Mutating a minibinder against a Nudix hydrolase domain-containing protein

The target is a Nudix hydrolase domain-containing protein from candidate-phylum bacteria, possibly just one domain of it.

Target sequence: MEHLLTIEEEDVDPGAKPVDPTGFGTREAARAIVLNKKGEVFLLNVSKCGYHKLPGGGVDEGEDISRALERELREEIGCQAEVTGEVGTIIEYRDQRRLKQTSYCYLAKQVGSEQTNALTEEEISEGFELVMAKNIAEAVNILEQDSPNNYEGRFIRLRDLHFLRTVQSSL

Starting binder, the first template: VRLHLAPYSDADRAAVHRVLARHGRQPDVRNPDVPEVPGLSHEAIGDIRRALRRRGAPPLRVEHQ

The two are predicted to dock like this:
Amino acid sequence: MEHLLTIEEEDVDPGAKPVDPTGFGTREAARAIVLNKKGEVFLLNVSKCGYHKLPGGGVDEGEDISRALERELREEIGCQAEVTGEVGTIIEYRDQRRLKQTSYCYLAKQVGSEQTNALTEEEISEGFELVMAKNIAEAVNILEQDSPNNYEGRFIRLRDLHFLRTVQSSL
Amino acid sequence: VRLHLAPYSDADRAAVHRVLARHGRQPDVRNPDVPEVPGLSHEAIGDIRRALRRRGAPPLRVEHQ
Repeated sequence: MEHLLTIEEEDVDPGAKPVDPTGFGTREAARAIVLNKKGEVFLLNVSKCGYHKLPGGGVDEGEDISRALERELREEIGCQAEVTGEVGTIIEYRDQRRLKQTSYCYLAKQVGSEQTNALTEEEISEGFELVMAKNIAEAVNILEQDSPNNYEGRFIRLRDLHFLRTVQSSL
Repeated sequence: VRLHLAPYSDADRAAVHRVLARHGRQPDVRNPDVPEVPGLSHEAIGDIRRALRRRGAPPLRVEHQ
């Protein structure tokens, strides 16, 4: 899968000094731009933190990326999806968490009808809610207008905006 | 945050500590039944809960500061 971007602390906090990432923890995550039959894009509004994100999350120990994606889609947007393409990878160095995170992003189509999602306690506490953007261009505009109020949100906005712009550019 | 680990077997506690290490966290284990973990993100807490659930362990109680 193609490497698209590396996001560092300086990209979200101008004036931050580089930190040597030796010894950082590592996390892999699976994400998707999921389109329904109408061409609408599934987003999650993290309403208490001021940003939207693509569905997806961490790959668990012993879990392959495709199972992680399937699990995250069922949990966050309540549906199954068929992967139709690869968007790419983005690496984040979150110095405050001493964490290197690699996100693997796919393009996918909804399969079947929506079912009830199963948000975690943490997602509920952050006010997660499902939002349908009319198309890729609207999804881009939504994230462009976000104003994250927390550390993770500032990375997530840049990351997911870049994934969406990559797809938008290829249309 | 404080993680209440008293109900968990040694194997389940090891799974929790593997997730913490993956997130670059080193818990304060002066009380190993209730380790303190500064700077623990909601993503990390979610990953811990999933790891325990996959093992059939009891739900995690998290105490926020």

All structures and changes in binding here come from computation rather than measurement.

1. How would R25→S/E43→Q/R54→K change the binder's engagement with the target? It is predicted to weaken it, leaving no reliable pose. In the template, loop residue R25 hydrogen-bonds to the backbone of target R97, while on helix 2, E43 forms salt bridges with target R27 and R94, and R54 with target D60. Serine may be too short and glutamine lacks the charge, but the mutations' effects cannot be separated.

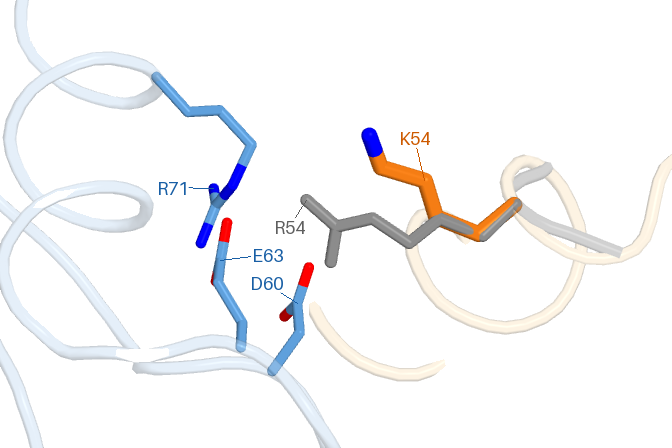
R54→K near target D60, E63 and R71, overlaid on the template's pose, with the old side chain gray, the new one orange and target residues blue. Dashes in these pictures mark polar contacts in a single prediction; the text follows the consensus of the predictions, so the two can differ.

2. How would you describe the impact of R22→M/E43→N/R53→F on binding? Negligible, the prediction suggests, though the binder docks differently. Helix 1's R22 had a backbone hydrogen bond to target T26, and E43 and R53 had salt bridges, the latter with target E75. Now M22 and N43 find no steady partner, while F53 rests against target L5 and D11, perhaps compensating. The template stays.

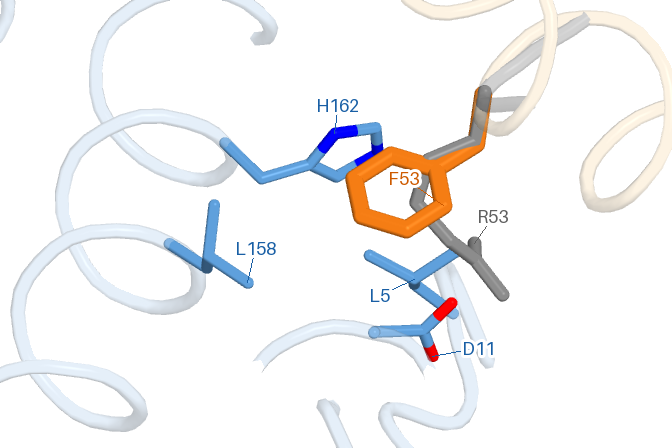
R53→F with target L5, D11, L158 and H162, the old binder overlaid on the new pose.

3. Does A21→Y/G24→Q/S41→H hurt binding? Yes, predicted binding falls and the pose becomes uncertain. These small binder residues only graze the target: A21 at G25, G24 at G25 and R98, and S41 at R97 and E152. Larger side chains may crowd the interface or disturb the binder's loops.

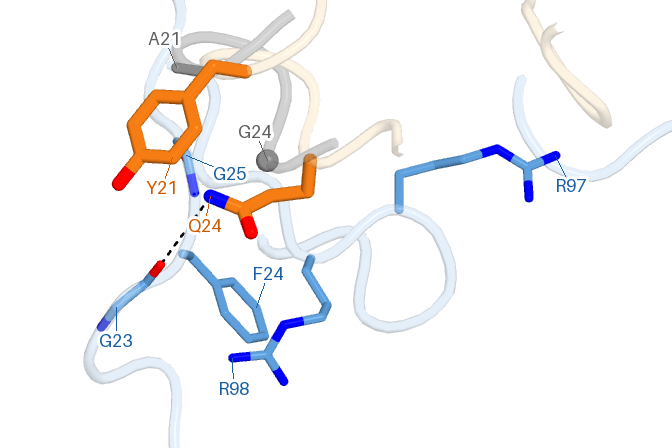
G24→Q and A21→Y near target F24, G25, R97 and R98.

4. Does H23→N/P38→D/H42→N improve binding, or is it a liability? It improves predicted binding greatly and becomes the template. N23, on helix 1, brushes target R27, R97 and L99, as histidine did, but no longer G25 or R98. Loop position 38 has no steady contact before or after. N42, on helix 2, keeps histidine's packing against target E122 and E126 and its hydrogen bond to E126. Binder E43 even loses its bridge to target R27, so the contacts do not explain the gain.

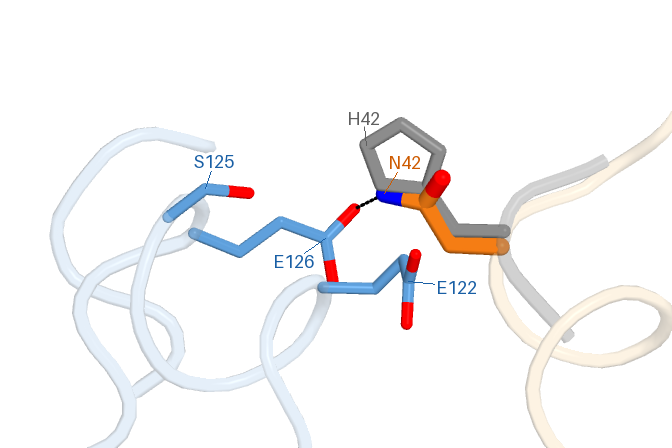
H42→N beside target E122, S125 and E126.

5. True or false: do the N23→F/R53→I/R54→V variant and the template bind about equally? False; the variant is predicted to bind far worse, with no dependable pose. Binder R53 paired with target E75, and R54 lay against target D60. Hydrophobic replacements probably suit these acids poorly, and phenylalanine may crowd the spot N23 only brushed.

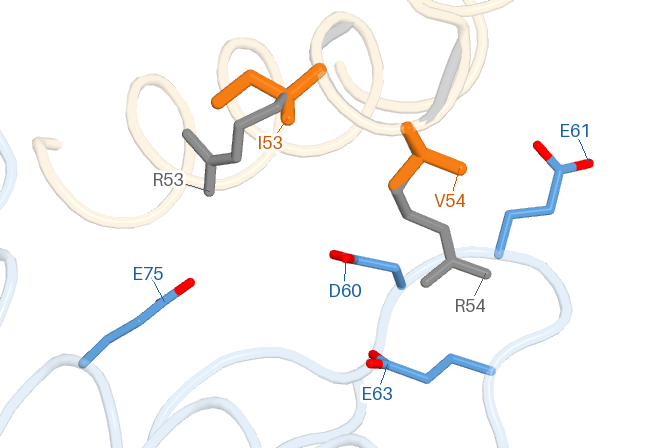
R54→V and R53→I near target D60, E63 and E75, overlaid on the template's pose.

6. What would I45→M/R61→E/H64→R do to engagement with the target? It strengthens predicted engagement, and all three mutations carry forward. M45, on helix 2, leans on target E122 as isoleucine did, and binder position 61 still has no steady partner. Near the binder's C-terminus, R64 forms a salt bridge with E122, which histidine hardly reached. That pairing plausibly helps, though it is not tested alone.

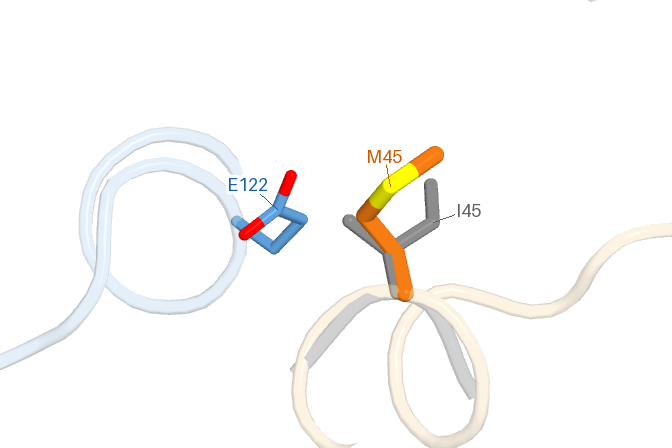
I45→M beside target E122.

7. What is the impact of R22→Y/M45→P/R54→K on binding? Strongly negative, most likely, and no pose is predicted with confidence. In this template, R22 forms a salt bridge with target E61, M45 meets target E122, and R54 pairs with target E63. Tyrosine removes a matching charge, lysine shortens another's reach, and proline may distort helix 2.

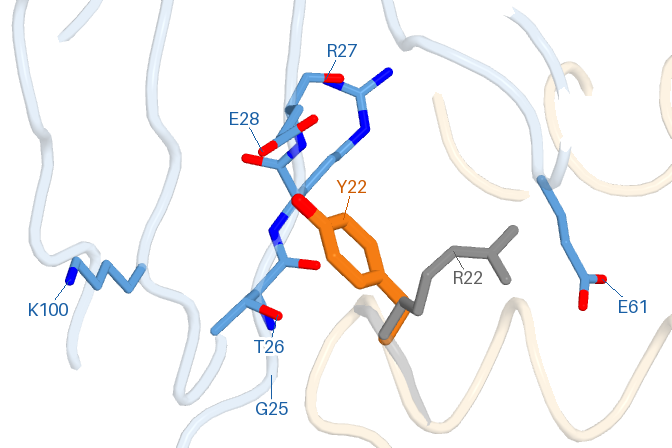
R22→Y near target T26, R27 and E61, overlaid on the template's pose.

8. Does R25→Q/N42→H/R54→N hurt binding? No, predicted binding is essentially unchanged, and the template stays. Q25 loses arginine's hydrogen bond and only skims target R97. H42 makes the same contacts as asparagine, and N54 trades the bridge to target E63 for a hydrogen bond to D60. Elsewhere, binder S41 settles against target E152 and R64 loses its bridge to target E122. The arginines at 25 and 54 therefore seem replaceable.

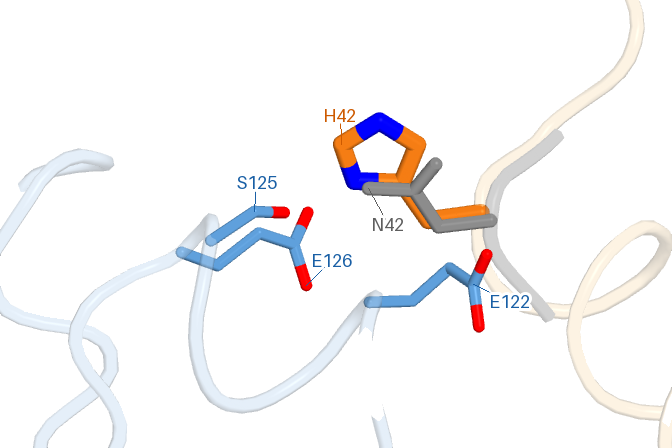
N42→H beside target E122, S125 and E126.

9. Is E43→L/R49→V/R50→Q an improvement or a liability? It is a serious predicted liability, with no trustworthy pose. On helix 2, E43 paired with target R94, R49 with target E121 and E122, and R50 with target D60 and E72, while also hydrogen-bonding to the backbone of target G58. Neutral replacements cannot make those salt bridges, which probably accounts for the loss.

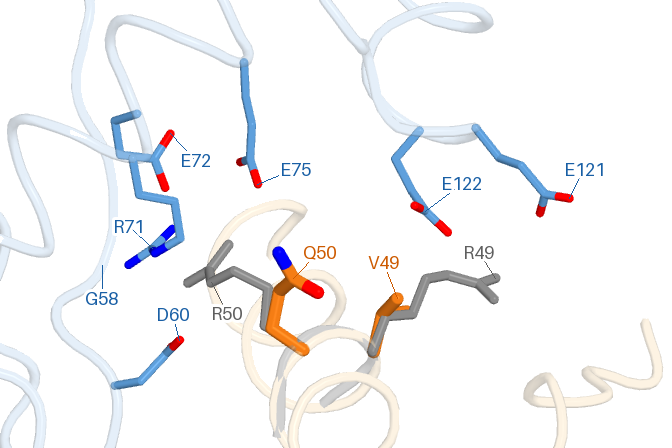
R50→Q and R49→V near target D60, E72, E121 and E122, overlaid on the template's pose.

10. Is it true that the R25→K/R49→E/R64→W variant binds about as well as the template? No; it is modelled as far worse, and its placement is uncertain. Lysine keeps the charge of R25, which met target R97. The likelier trouble lies at target E121 and E122, where E49 would replace attraction with repulsion and W64 cannot renew the bridge to E122.

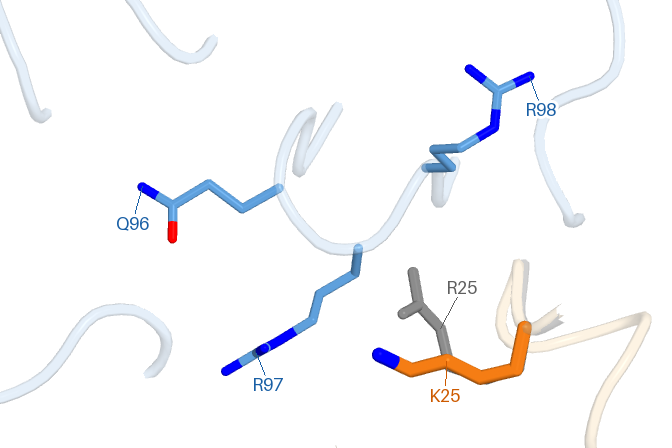
R25→K near target Q96, R97 and R98, overlaid on the template's pose.

11. How would R18→Y/G24→Y/R25→W change engagement? It is expected to weaken it sharply, leaving no clear pose. Helix 1's R18 formed a salt bridge with target E61, which tyrosine cannot do. Binder G24 and R25 lay next to target R97, where adjacent aromatic rings may not fit.

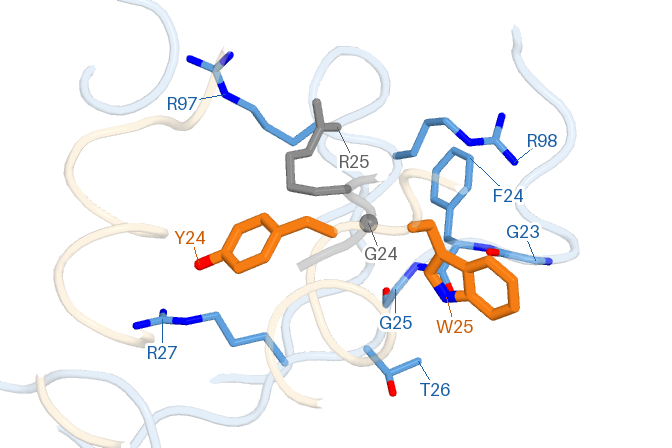
G24→Y and R25→W near target G25, R97 and R98, overlaid on the template's pose.

12. How would you describe the effect of R22→Y/G24→M/M45→A on binding? Very negative, by prediction, with the pose in doubt. Tyrosine again gives up R22's bridge to target E61, and alanine offers target E122 less surface than M45 did. Methionine adds bulk where binder G24 just touched target G25, R97 and R98.

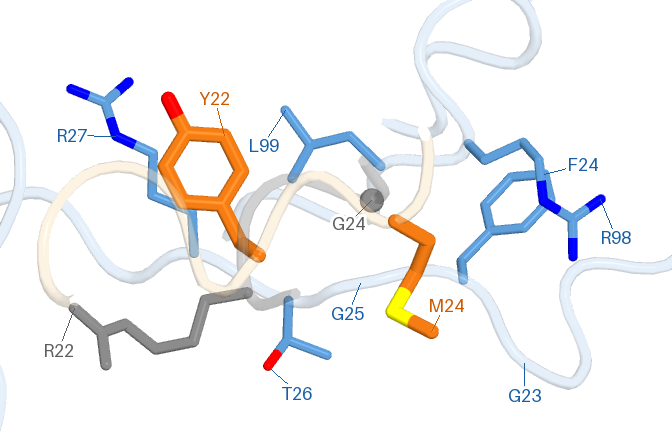
R22→Y and G24→M near target G25, T26, R27 and R98.

13. Does S41→G/E43→G/R50→K harm binding? Yes, predicted binding drops steeply and no convincing pose emerges. Binder S41 made only light contact, but E43 paired with target R94, and glycines here may loosen the start of helix 2. Lysine stays positive, yet may not span target G58, D60 and E72 as R50's broad guanidinium group did.

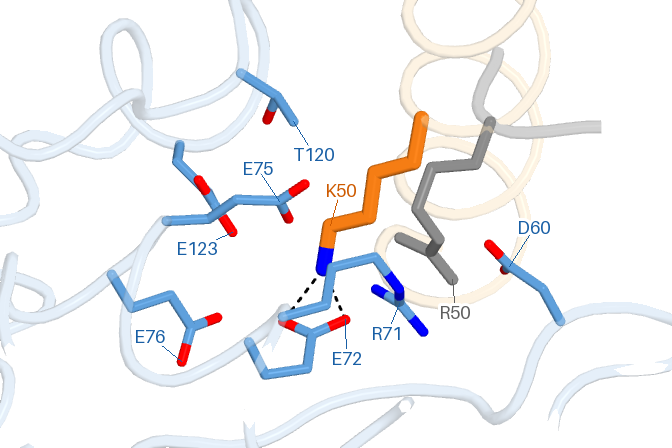
R50→K near target D60, R71, E72 and E75.

14. Does N23→H/D47→N/R64→K help binding, or is it a liability? It is a major liability in the prediction, and the pose is unresolved. Helix 2's D47 paired with target R27 despite lying near target D60; asparagine removes both attraction and repulsion. Lysine may reach target E122 less well than R64, and H23 undoes a mutation from trial 4. Any of these could contribute.

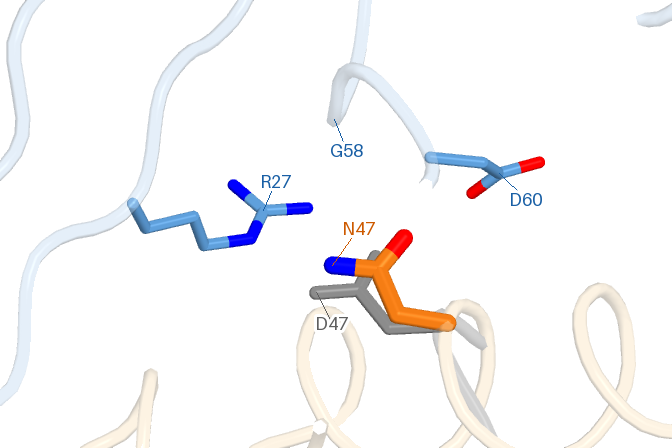
D47→N near target R27, G58 and D60, overlaid on the template's pose.

15. True or false: does the N23→E/R53→L/R54→K variant match the template? False; its computed binding is far worse, with no settled pose. Binder N23 only brushed target R27, R97 and L99, and R53 by now scarcely reached target E75. R54 paired with target E63, but lysine keeps its charge, so the contacts offer no clear explanation.

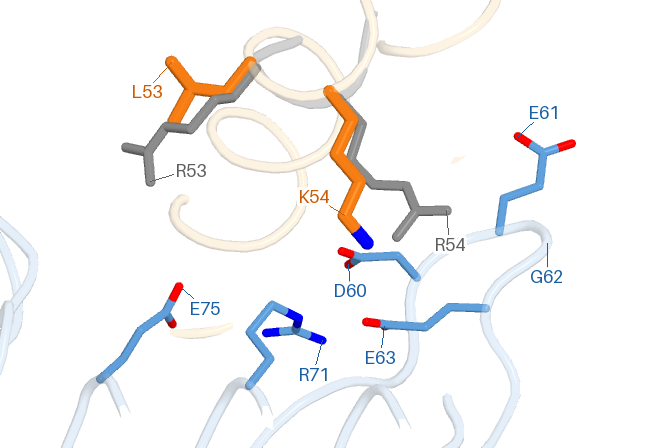
R54→K and R53→L near target D60, E63 and E75, overlaid on the template's pose.

16. How would G24→E/E43→W/R50→E alter engagement with the target? It greatly weakens predicted engagement, and the binder cannot be placed reliably. Tryptophan forfeits E43's bridge to target R94, and glutamate at 24 replaces a flexible loop glycine. E50 would face target D60 and E72, formerly R50's partners, and probably repel them.

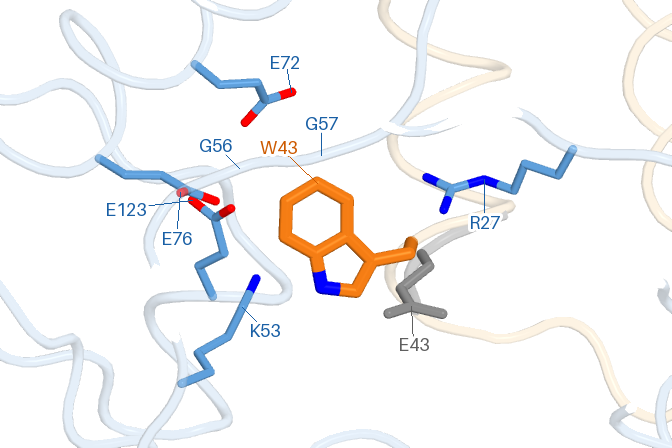
E43→W near target R27, K53, E72 and E76, overlaid on the template's pose.

The best design is the template from trial 6, carrying H23→N/P38→D/H42→N/I45→M/R61→E/H64→R. It is predicted to bind far better than the starting binder, with a confidently modelled interface.

Final sequence: VRLHLAPYSDADRAAVHRVLARNGRQPDVRNPDVPEVDGLSNEAMGDIRRALRRRGAPPLEVERQ

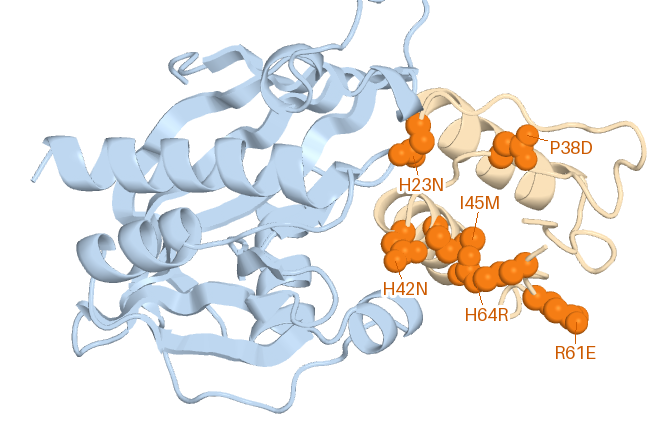
The final complex, with the target pale blue, the binder pale orange and side chains that differ from the start as orange spheres.

The predictions favor a binder that matches this target's charges, mainly from helix 2: R49 for target E121 and E122, R50 for target D60 and E72, and acidic E43 and D47 for target R94 and R27. On helix 1, R18 and R22 suit target E61. Around target E122 and E126, the favored design has asparagine at 42, where histidine also seems acceptable, methionine at 45 and arginine at 64. Binder R25 meets target R97 and R54 meets target D60 and E63, though glutamine and asparagine, respectively, appear tolerated.

The predictions disfavor neutralizing or reversing the charges at binder positions 49 and 50, enlarging G24, and putting proline or glycine in helix 2. Every variant with an arginine-to-lysine swap also fares worse. Since mutations always come in threes, each of these lessons about a single position remains an inference.